Side-chain replacements in a nanobody against a response regulatory domain

The target is a response regulatory domain-containing protein from unclassified Gemmatimonadota.

Target sequence: MGKRVLLVTADLLFRSKLAAVVAAAGGEVTRDEATCDLAVLELPGPAADRVGELVRRRVPVLAFGSHVRPEALRAAREAGATAVPNSQVETRLRELLNG

Starting nanobody, numbered sequentially along the chain: QVQLVETGGGLVQAGGSLRLSCATSGFTFRPALMGWYRQAPGKERELVASITLFGSTLYADSVKGRFTISRDNAKNTISLEMNSLKPDDTAVYYCNIRLLRGSDRDNWGQGTQVTVSS

Predicted complex (target, then binder):
């Protein structure tokens, strides 16, 4: 049974690579925040303010962003997300989906 | 079958400490989210602490600085170290895991009683 992954990123390369990871794990990418099982969010960006709501709904959140802007990563962690530098997001997503 | 078994509850005097443990099993992939919840008589079940697969934690304001959640992936256990206990911490404590795969995403333990006397 595949999982629905909300993927929010403005970077076309990240979107392509992360969508491929989701597909390889038997999941599907969705734009529907209300029904997602996992959220993968680029920081900074439009979904950053949604981390708290997703965590309250018990949706795991993997946030990623530039290591030279650590405040966004820190804020996401304080809201209950896993937050990692850009270079780690593909590996961490693979680990989440495959255990 | 996913199974969660809590241990470590009991009666303790205010200011004391307890360590809760939850043995988890029956899943193929490690849980993305694990946590401890509690329910006092006449109140709704509330989050106490949660921990992600990669170690990020979230605590209820009422327990910050006093409680510590941890997970041991080698033993498939999740623990809650509770220090400086107060009578208001009296509740049944439940272990929870949330899976990304499978039909039943939330799994709950049977609960363990923690009673803090003055």

All structures here are computed models of the complex, and all outcomes are predictions drawn from them, not measurements.

(1) F54Y, in CDR2, outperforms the starting design in silico. The binder's Phe54 lies against target Thr82, Arg92, Glu95 and Leu96. Tyrosine keeps the first two contacts, gives up Leu96 and hydrogen-bonds to Glu95, so its hydroxyl probably suits the polar edge of this patch. Several contacts elsewhere also rearrange, which blurs the cause. This design becomes the current lead.

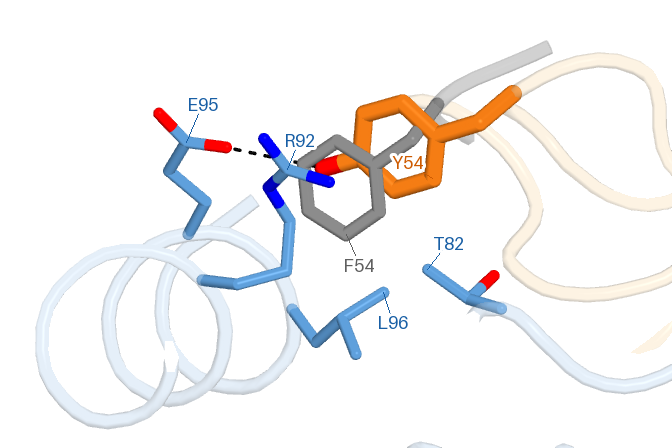
F54Y beside target Thr82, Arg92, Glu95 and Leu96, with the old side chain gray, the new one orange and the target's residues blue. The close-ups each come from a single predicted structure, whose polar contacts are dashed; only those that persist from model to model count as bonds in the text.

(2) R98W, in CDR3, ranks far lower than the current lead. The binder's Arg98 forms a salt bridge with target Asp37, hydrogen-bonds to the backbone of target Arg58 despite their like charges, and rests on target Pro60. With tryptophan, the nanobody cannot be placed reliably. A rigid, uncharged ring seems a poor substitute for arginine's reach and charge.

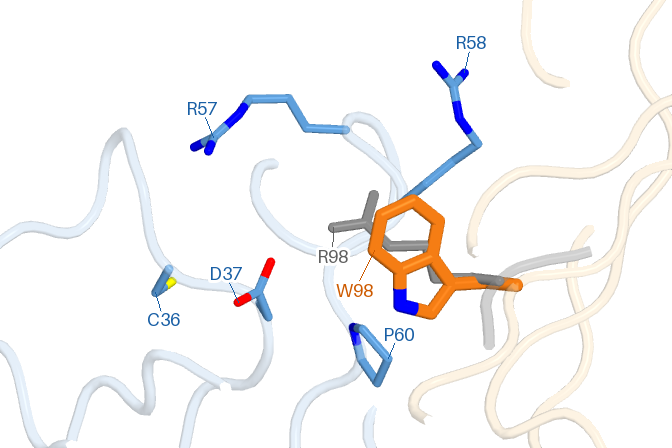
R98W with target Asp37, Arg57, Arg58 and Pro60.

(3) T52A is predicted to be helpful and is carried forward. At this CDR2 position, threonine only grazes target Gly80, Ala81 and Thr82, and alanine stays just as marginal. The binder's Ser56 now settles against target Gly80, suggesting that the smaller side chain lets the loop fit more closely.

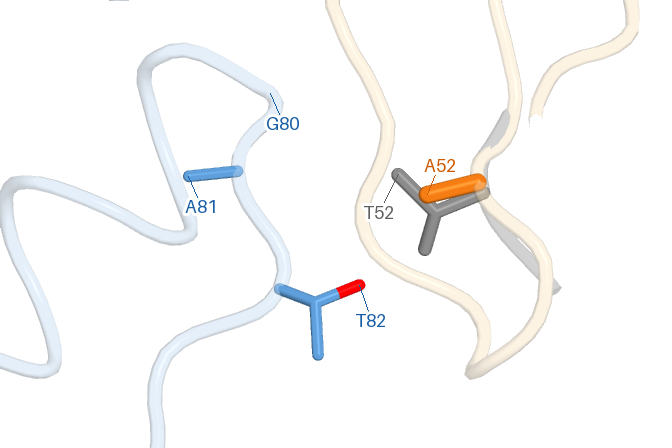
T52A near target Gly80, Ala81 and Thr82.

(4) R98G/L100F is expected to hurt considerably. Glycine removes the CDR3 salt bridge to target Asp37, while phenylalanine adds bulk where the binder's Leu100 fits against target Asp37, Leu38 and Leu96. No dependable binding mode emerges. Either replacement could be responsible, and neither is kept.

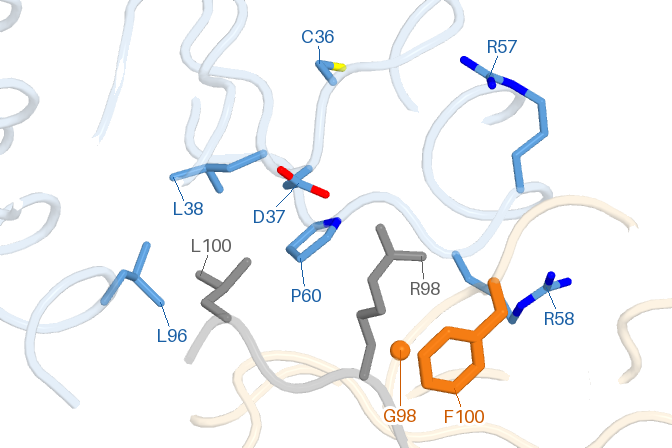
R98G/L100F laid onto the earlier pose, with target Asp37, Leu38, Arg58, Pro60 and Leu96.

(5) R30H/N96R/G102Y underperforms badly in silico. In the current lead, Arg30 of CDR1 and Gly102 of CDR3 only brush target Gly99 and Met1, respectively, whereas Asn96 of CDR3 lies against target Arg58. The variant's placement is uncertain. A new arginine facing Arg58 could be repelled, although the three replacements cannot be separated.

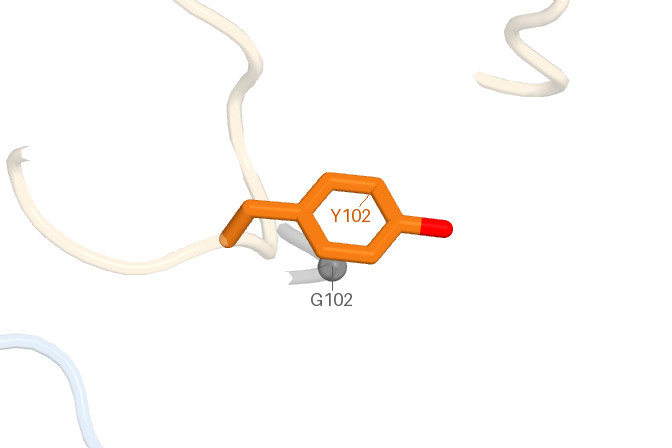
G102Y laid onto the earlier pose, with no target residue close enough to draw.

(6) R98Y ranks far below the current lead. Tyrosine still touches target Pro60 and hydrogen-bonds to target Asp37, but the salt bridge and the bond to the backbone of target Arg58 are gone. Relieving the like-charge pairing with Arg58 apparently does not compensate. Together with the tryptophan result, this suggests that the site needs arginine's charge and hydrogen-bond donors.

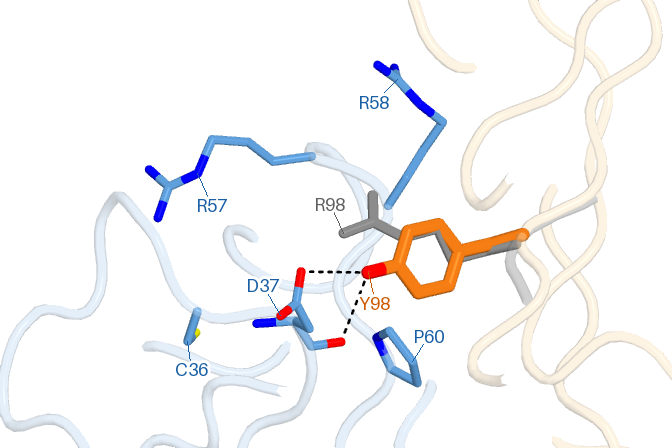
R98Y with target Asp37, Arg57, Arg58 and Pro60.

(7) Y54L is predicted to be very harmful. Leucine reaches target Thr82, Arg92 and Glu95 but cannot hydrogen-bond to the glutamate. Although some contacts form elsewhere, the binder's Ala32, Leu33 and Leu47 lose their hold on target Pro60, Val55 and Arg56. Since phenylalanine also lacks the hydroxyl and trails tyrosine by less, the flat aromatic ring probably matters here.

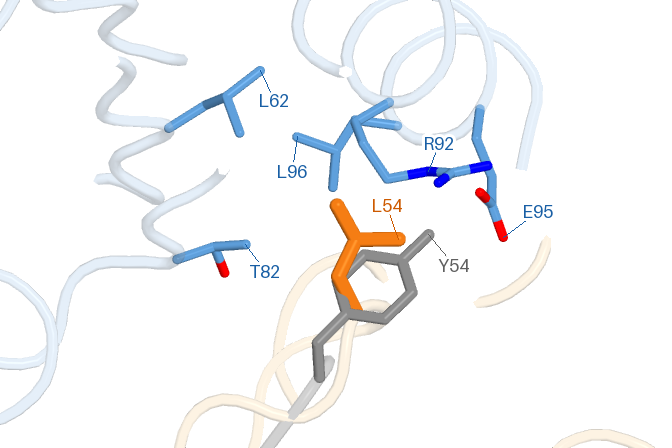
Y54L among target Leu62, Thr82, Arg92, Glu95 and Leu96.

(8) Y54F/N96D/D106N ranks higher and becomes the current lead. The restored Phe54 trades the hydrogen bond to target Glu95 for nonpolar contact with that residue and target Leu96. In CDR3, the salt bridge to target Arg58 moves from position 106 to the new Asp96, leaving Asn106 without a consistent partner. The binder's Leu53 and Leu100 gain contact with target Leu96 and Pro60, respectively, while its Arg105 loses a salt bridge to target Asp37. The acid may be better placed at 96, but this design cannot apportion the credit.

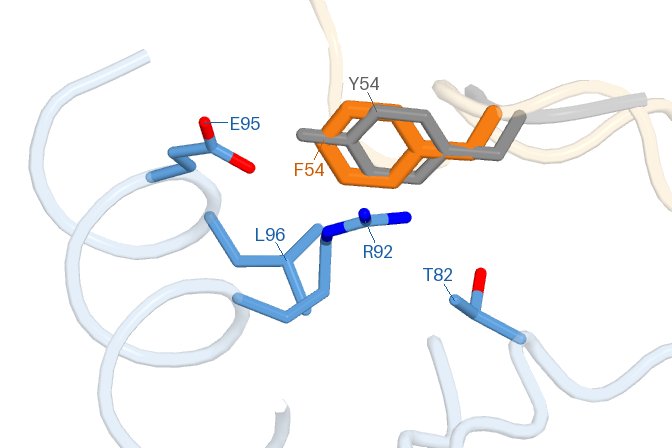
Y54F beside target Thr82, Arg92, Glu95 and Leu96.

(9) S56G/I97Q outperforms the current lead in silico and takes its place. In CDR2, Ser56 touches target Gly80 and hydrogen-bonds to the backbone of Ala81, whereas glycine hardly engages either. However, the binder's Thr57 now forms backbone-to-backbone hydrogen bonds with target Arg77 and Gly80, and its Leu58 meets target Arg56. Glycine's flexibility may permit this closer approach. In CDR3, Gln97 bonds through its backbone to target Arg58, which isoleucine only skimmed, while the binder's Trp108 loses contact with that arginine. Either replacement, or both, may account for the gain.

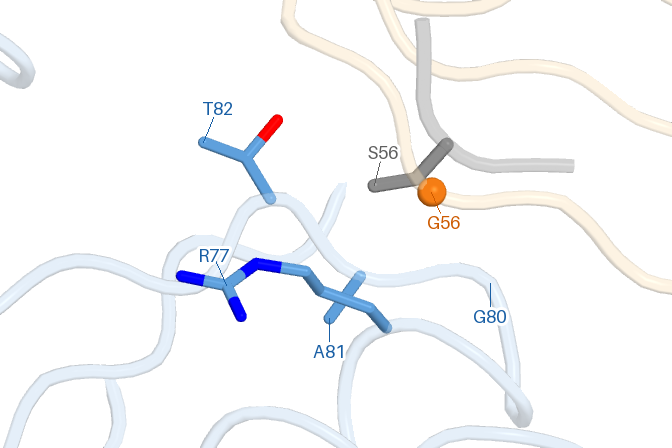
S56G near target Arg77, Gly80, Ala81 and Thr82.

(10) N106T is predicted to be harmless, ranking about level with the current lead, which is retained. In that lead, Asn106 of CDR3 hydrogen-bonds to target Arg58, whereas threonine makes no lasting contact. The bond appears dispensable, perhaps because the binder's Asp96 already pairs with the arginine.

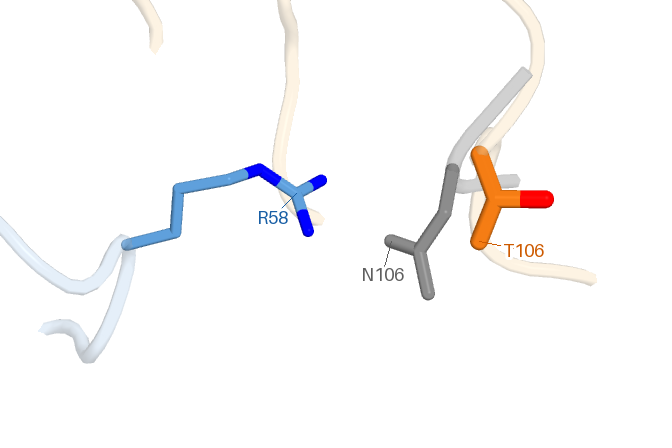
N106T with target Arg58.

(11) R30K/A32M, in CDR1, underperforms by a wide margin in silico. Lysine loses the contacts of Arg30 with target Gly99, including a hydrogen bond to its backbone. Methionine extends beyond alanine's contact with target Pro60 to Leu38, Val61, Leu62 and Leu96. Meanwhile, the binder's Leu53 and Phe54 both lose target Leu96, and Phe54 also loses Glu95. The longer side chain may crowd out CDR2, though the lysine could share responsibility.

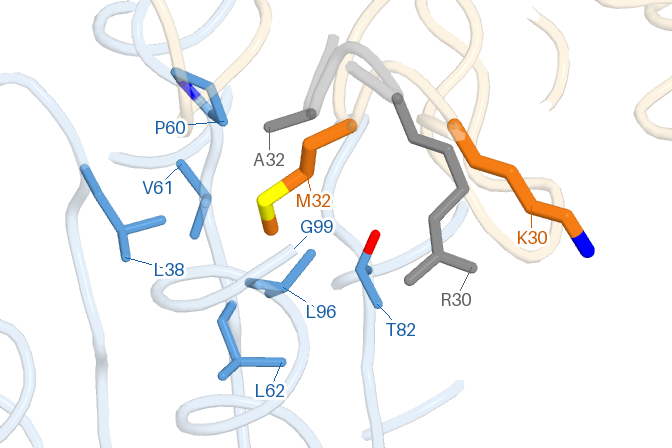
R30K/A32M with target Leu38, Pro60, Val61, Leu62, Leu96 and Gly99.

(12) D96N is expected to hurt severely. This CDR3 replacement nearly preserves shape but removes the charge that pairs with target Arg58, and asparagine finds no stable contact. The nanobody shifts, and its Phe29 and Arg30 come away from target Gly99. As a single replacement, this is good evidence that the current lead depends on the salt bridge, which seems to steady the wider interface.

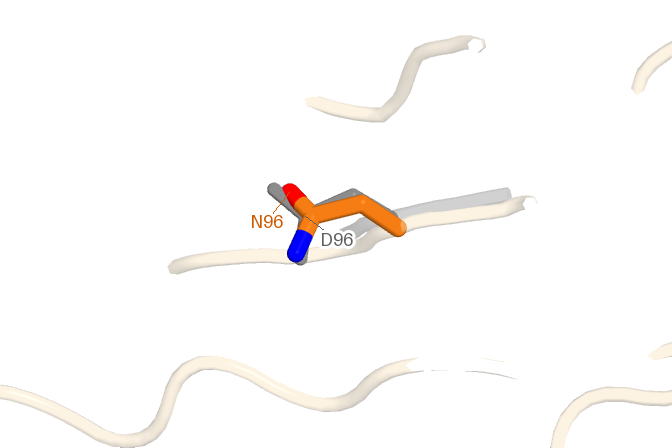
D96N with the old binder laid onto the new pose and no target residue close enough to draw.

(13) F54H/L58Q/R98Y ranks much lower. It removes Phe54 from the patch around target Leu96, Arg98 from target Asp37, and the CDR2 residue Leu58 from its seat on target Gly52, Val55, Arg56 and Ala79. The nanobody adopts a different pose, with Tyr98 against target Leu7 and Arg31, His54 just reaching Asp49, and Gln58 skirting Pro44 and Gly45. R98Y is already costly alone, so the effects of the other two remain unclear.

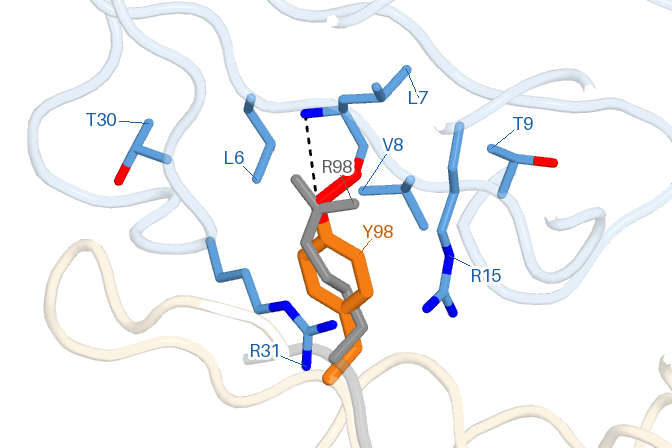
R98Y with the old binder laid onto the new pose, near target Leu7, Arg15, Thr30 and Arg31.

(14) R101H, in CDR3, is predicted to do substantial harm. The binder's Arg101 lies along target Asn98 and hydrogen-bonds to its backbone, at the end of a helix. With histidine, no convincing complex is modelled. Being shorter and mostly neutral, it may be unable to serve the exposed carbonyl groups typical of such a helix end.

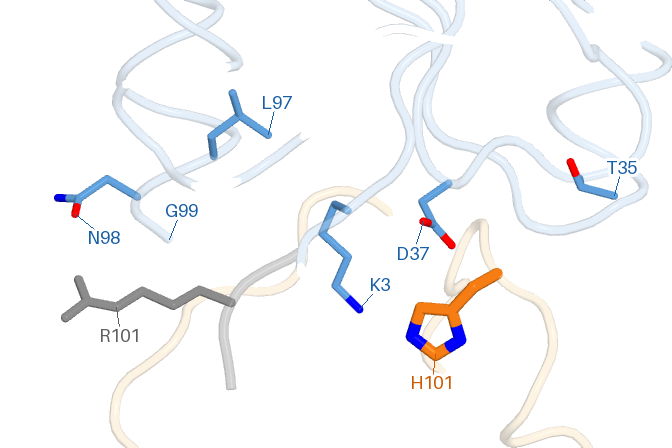
R101H laid onto the earlier pose, with target Lys3, Asp37, Leu97, Asn98 and Gly99.

(15) T57P/L58P/L100T falls far behind the current lead in silico, and its orientation on the target is unresolved. Proline has no backbone amide hydrogen and restricts the chain, so two in succession could disrupt both the bonds from Thr57 to target Arg77 and Gly80 and the fit of the binder's Leu58. Threonine also offers less nonpolar surface than Leu100 to target Leu38, Pro60 and Leu96. The individual costs are unknown.

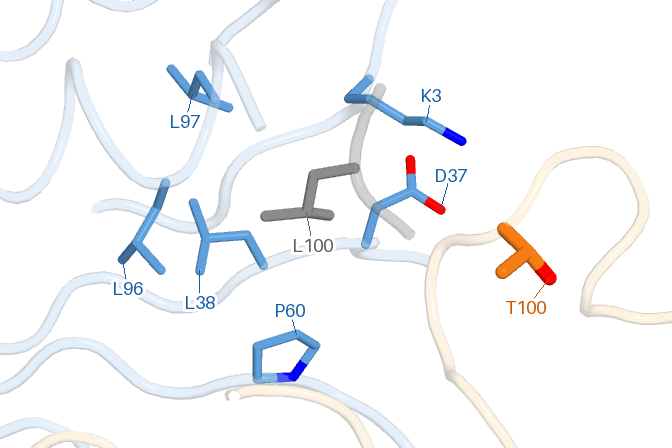
L100T laid onto the earlier pose, with target Asp37, Leu38, Pro60 and Leu96.

(16) G56R/L58E is expected to hurt greatly. Arginine adds bulk and positive charge where the binder's Gly56 passes target Arg77, Gly80 and Ala81. Glutamate puts a charge where leucine covers target Val55 and Ala79. No trustworthy pose results, which could reflect crowding, an unfavorably buried charge or both.

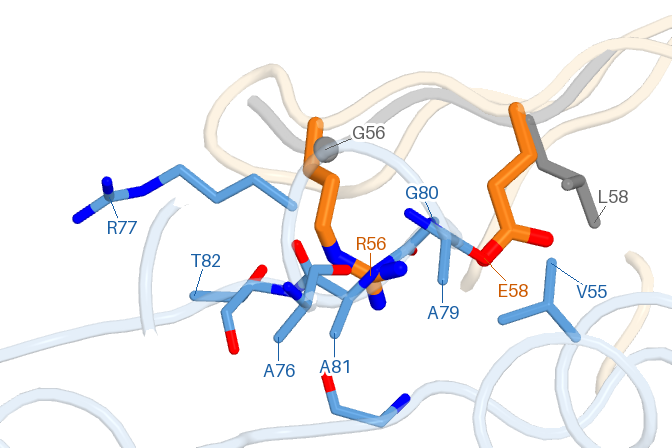
G56R/L58E laid onto the earlier pose, with target Val55, Arg77, Ala79, Gly80 and Ala81.

(17) Q97E, in CDR3, ranks far lower and leaves the binding mode undetermined. The binder's Gln97 bonds to target Arg58 through its backbone, which glutamate shares, so the contacts do not explain the loss. A second acid beside the binder's Asp96 might disturb the loop, but this is conjecture.

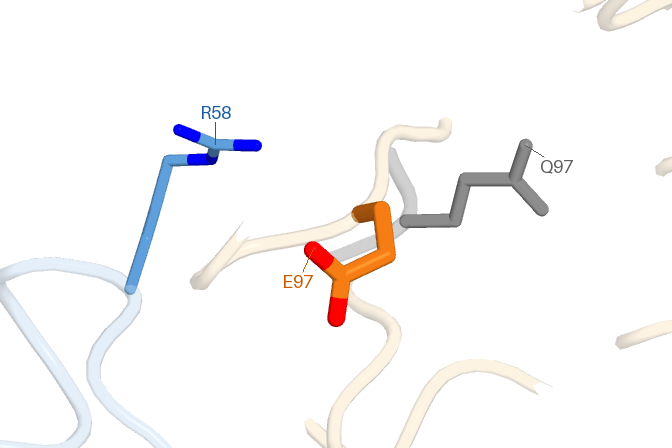
Q97E laid onto the earlier pose, with target Arg58.

The best design overall is design 9, which ranks far above the start and has a confidently modelled interface. It carries T52A/S56G/N96D/I97Q/D106N, with position 54 back to phenylalanine.

Final sequence: QVQLVETGGGLVQAGGSLRLSCATSGFTFRPALMGWYRQAPGKERELVASIALFGGTLYADSVKGRFTISRDNAKNTISLEMNSLKPDDTAVYYCDQRLLRGSDRNNWGQGTQVTVSS

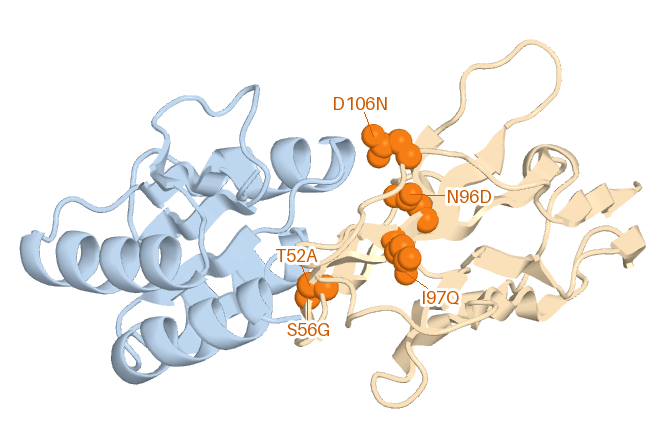
The final complex, with the target pale blue, the binder pale orange and side chains that differ from the start as orange spheres.

Against this target, the predictions favor a precise arrangement of CDR3 charges: aspartate at binder position 96 for target Arg58, arginine at 98 for target Asp37, and arginine at 101 for the backbone of target Asn98. Neutral glutamine is preferred to glutamate at 97, while 106 accepts asparagine or threonine.

In CDR2, they favor phenylalanine or tyrosine at 54, against target Thr82, Arg92 and Glu95, and a small residue at 52. The best design also has glycine at 56, backbone pairing from 57 to target Arg77 and Gly80, and leucines at 58 and 100 covering nonpolar surface, although none of these features is tested alone.

The clearest things to avoid are removing the charge at binder positions 96, 98 or 101, adding an acid at 97, and putting leucine at 54. Less certainly, the predictions disfavor bulk at 32 or 56, proline at 57 or 58, and polar side chains in place of the leucines at 58 and 100.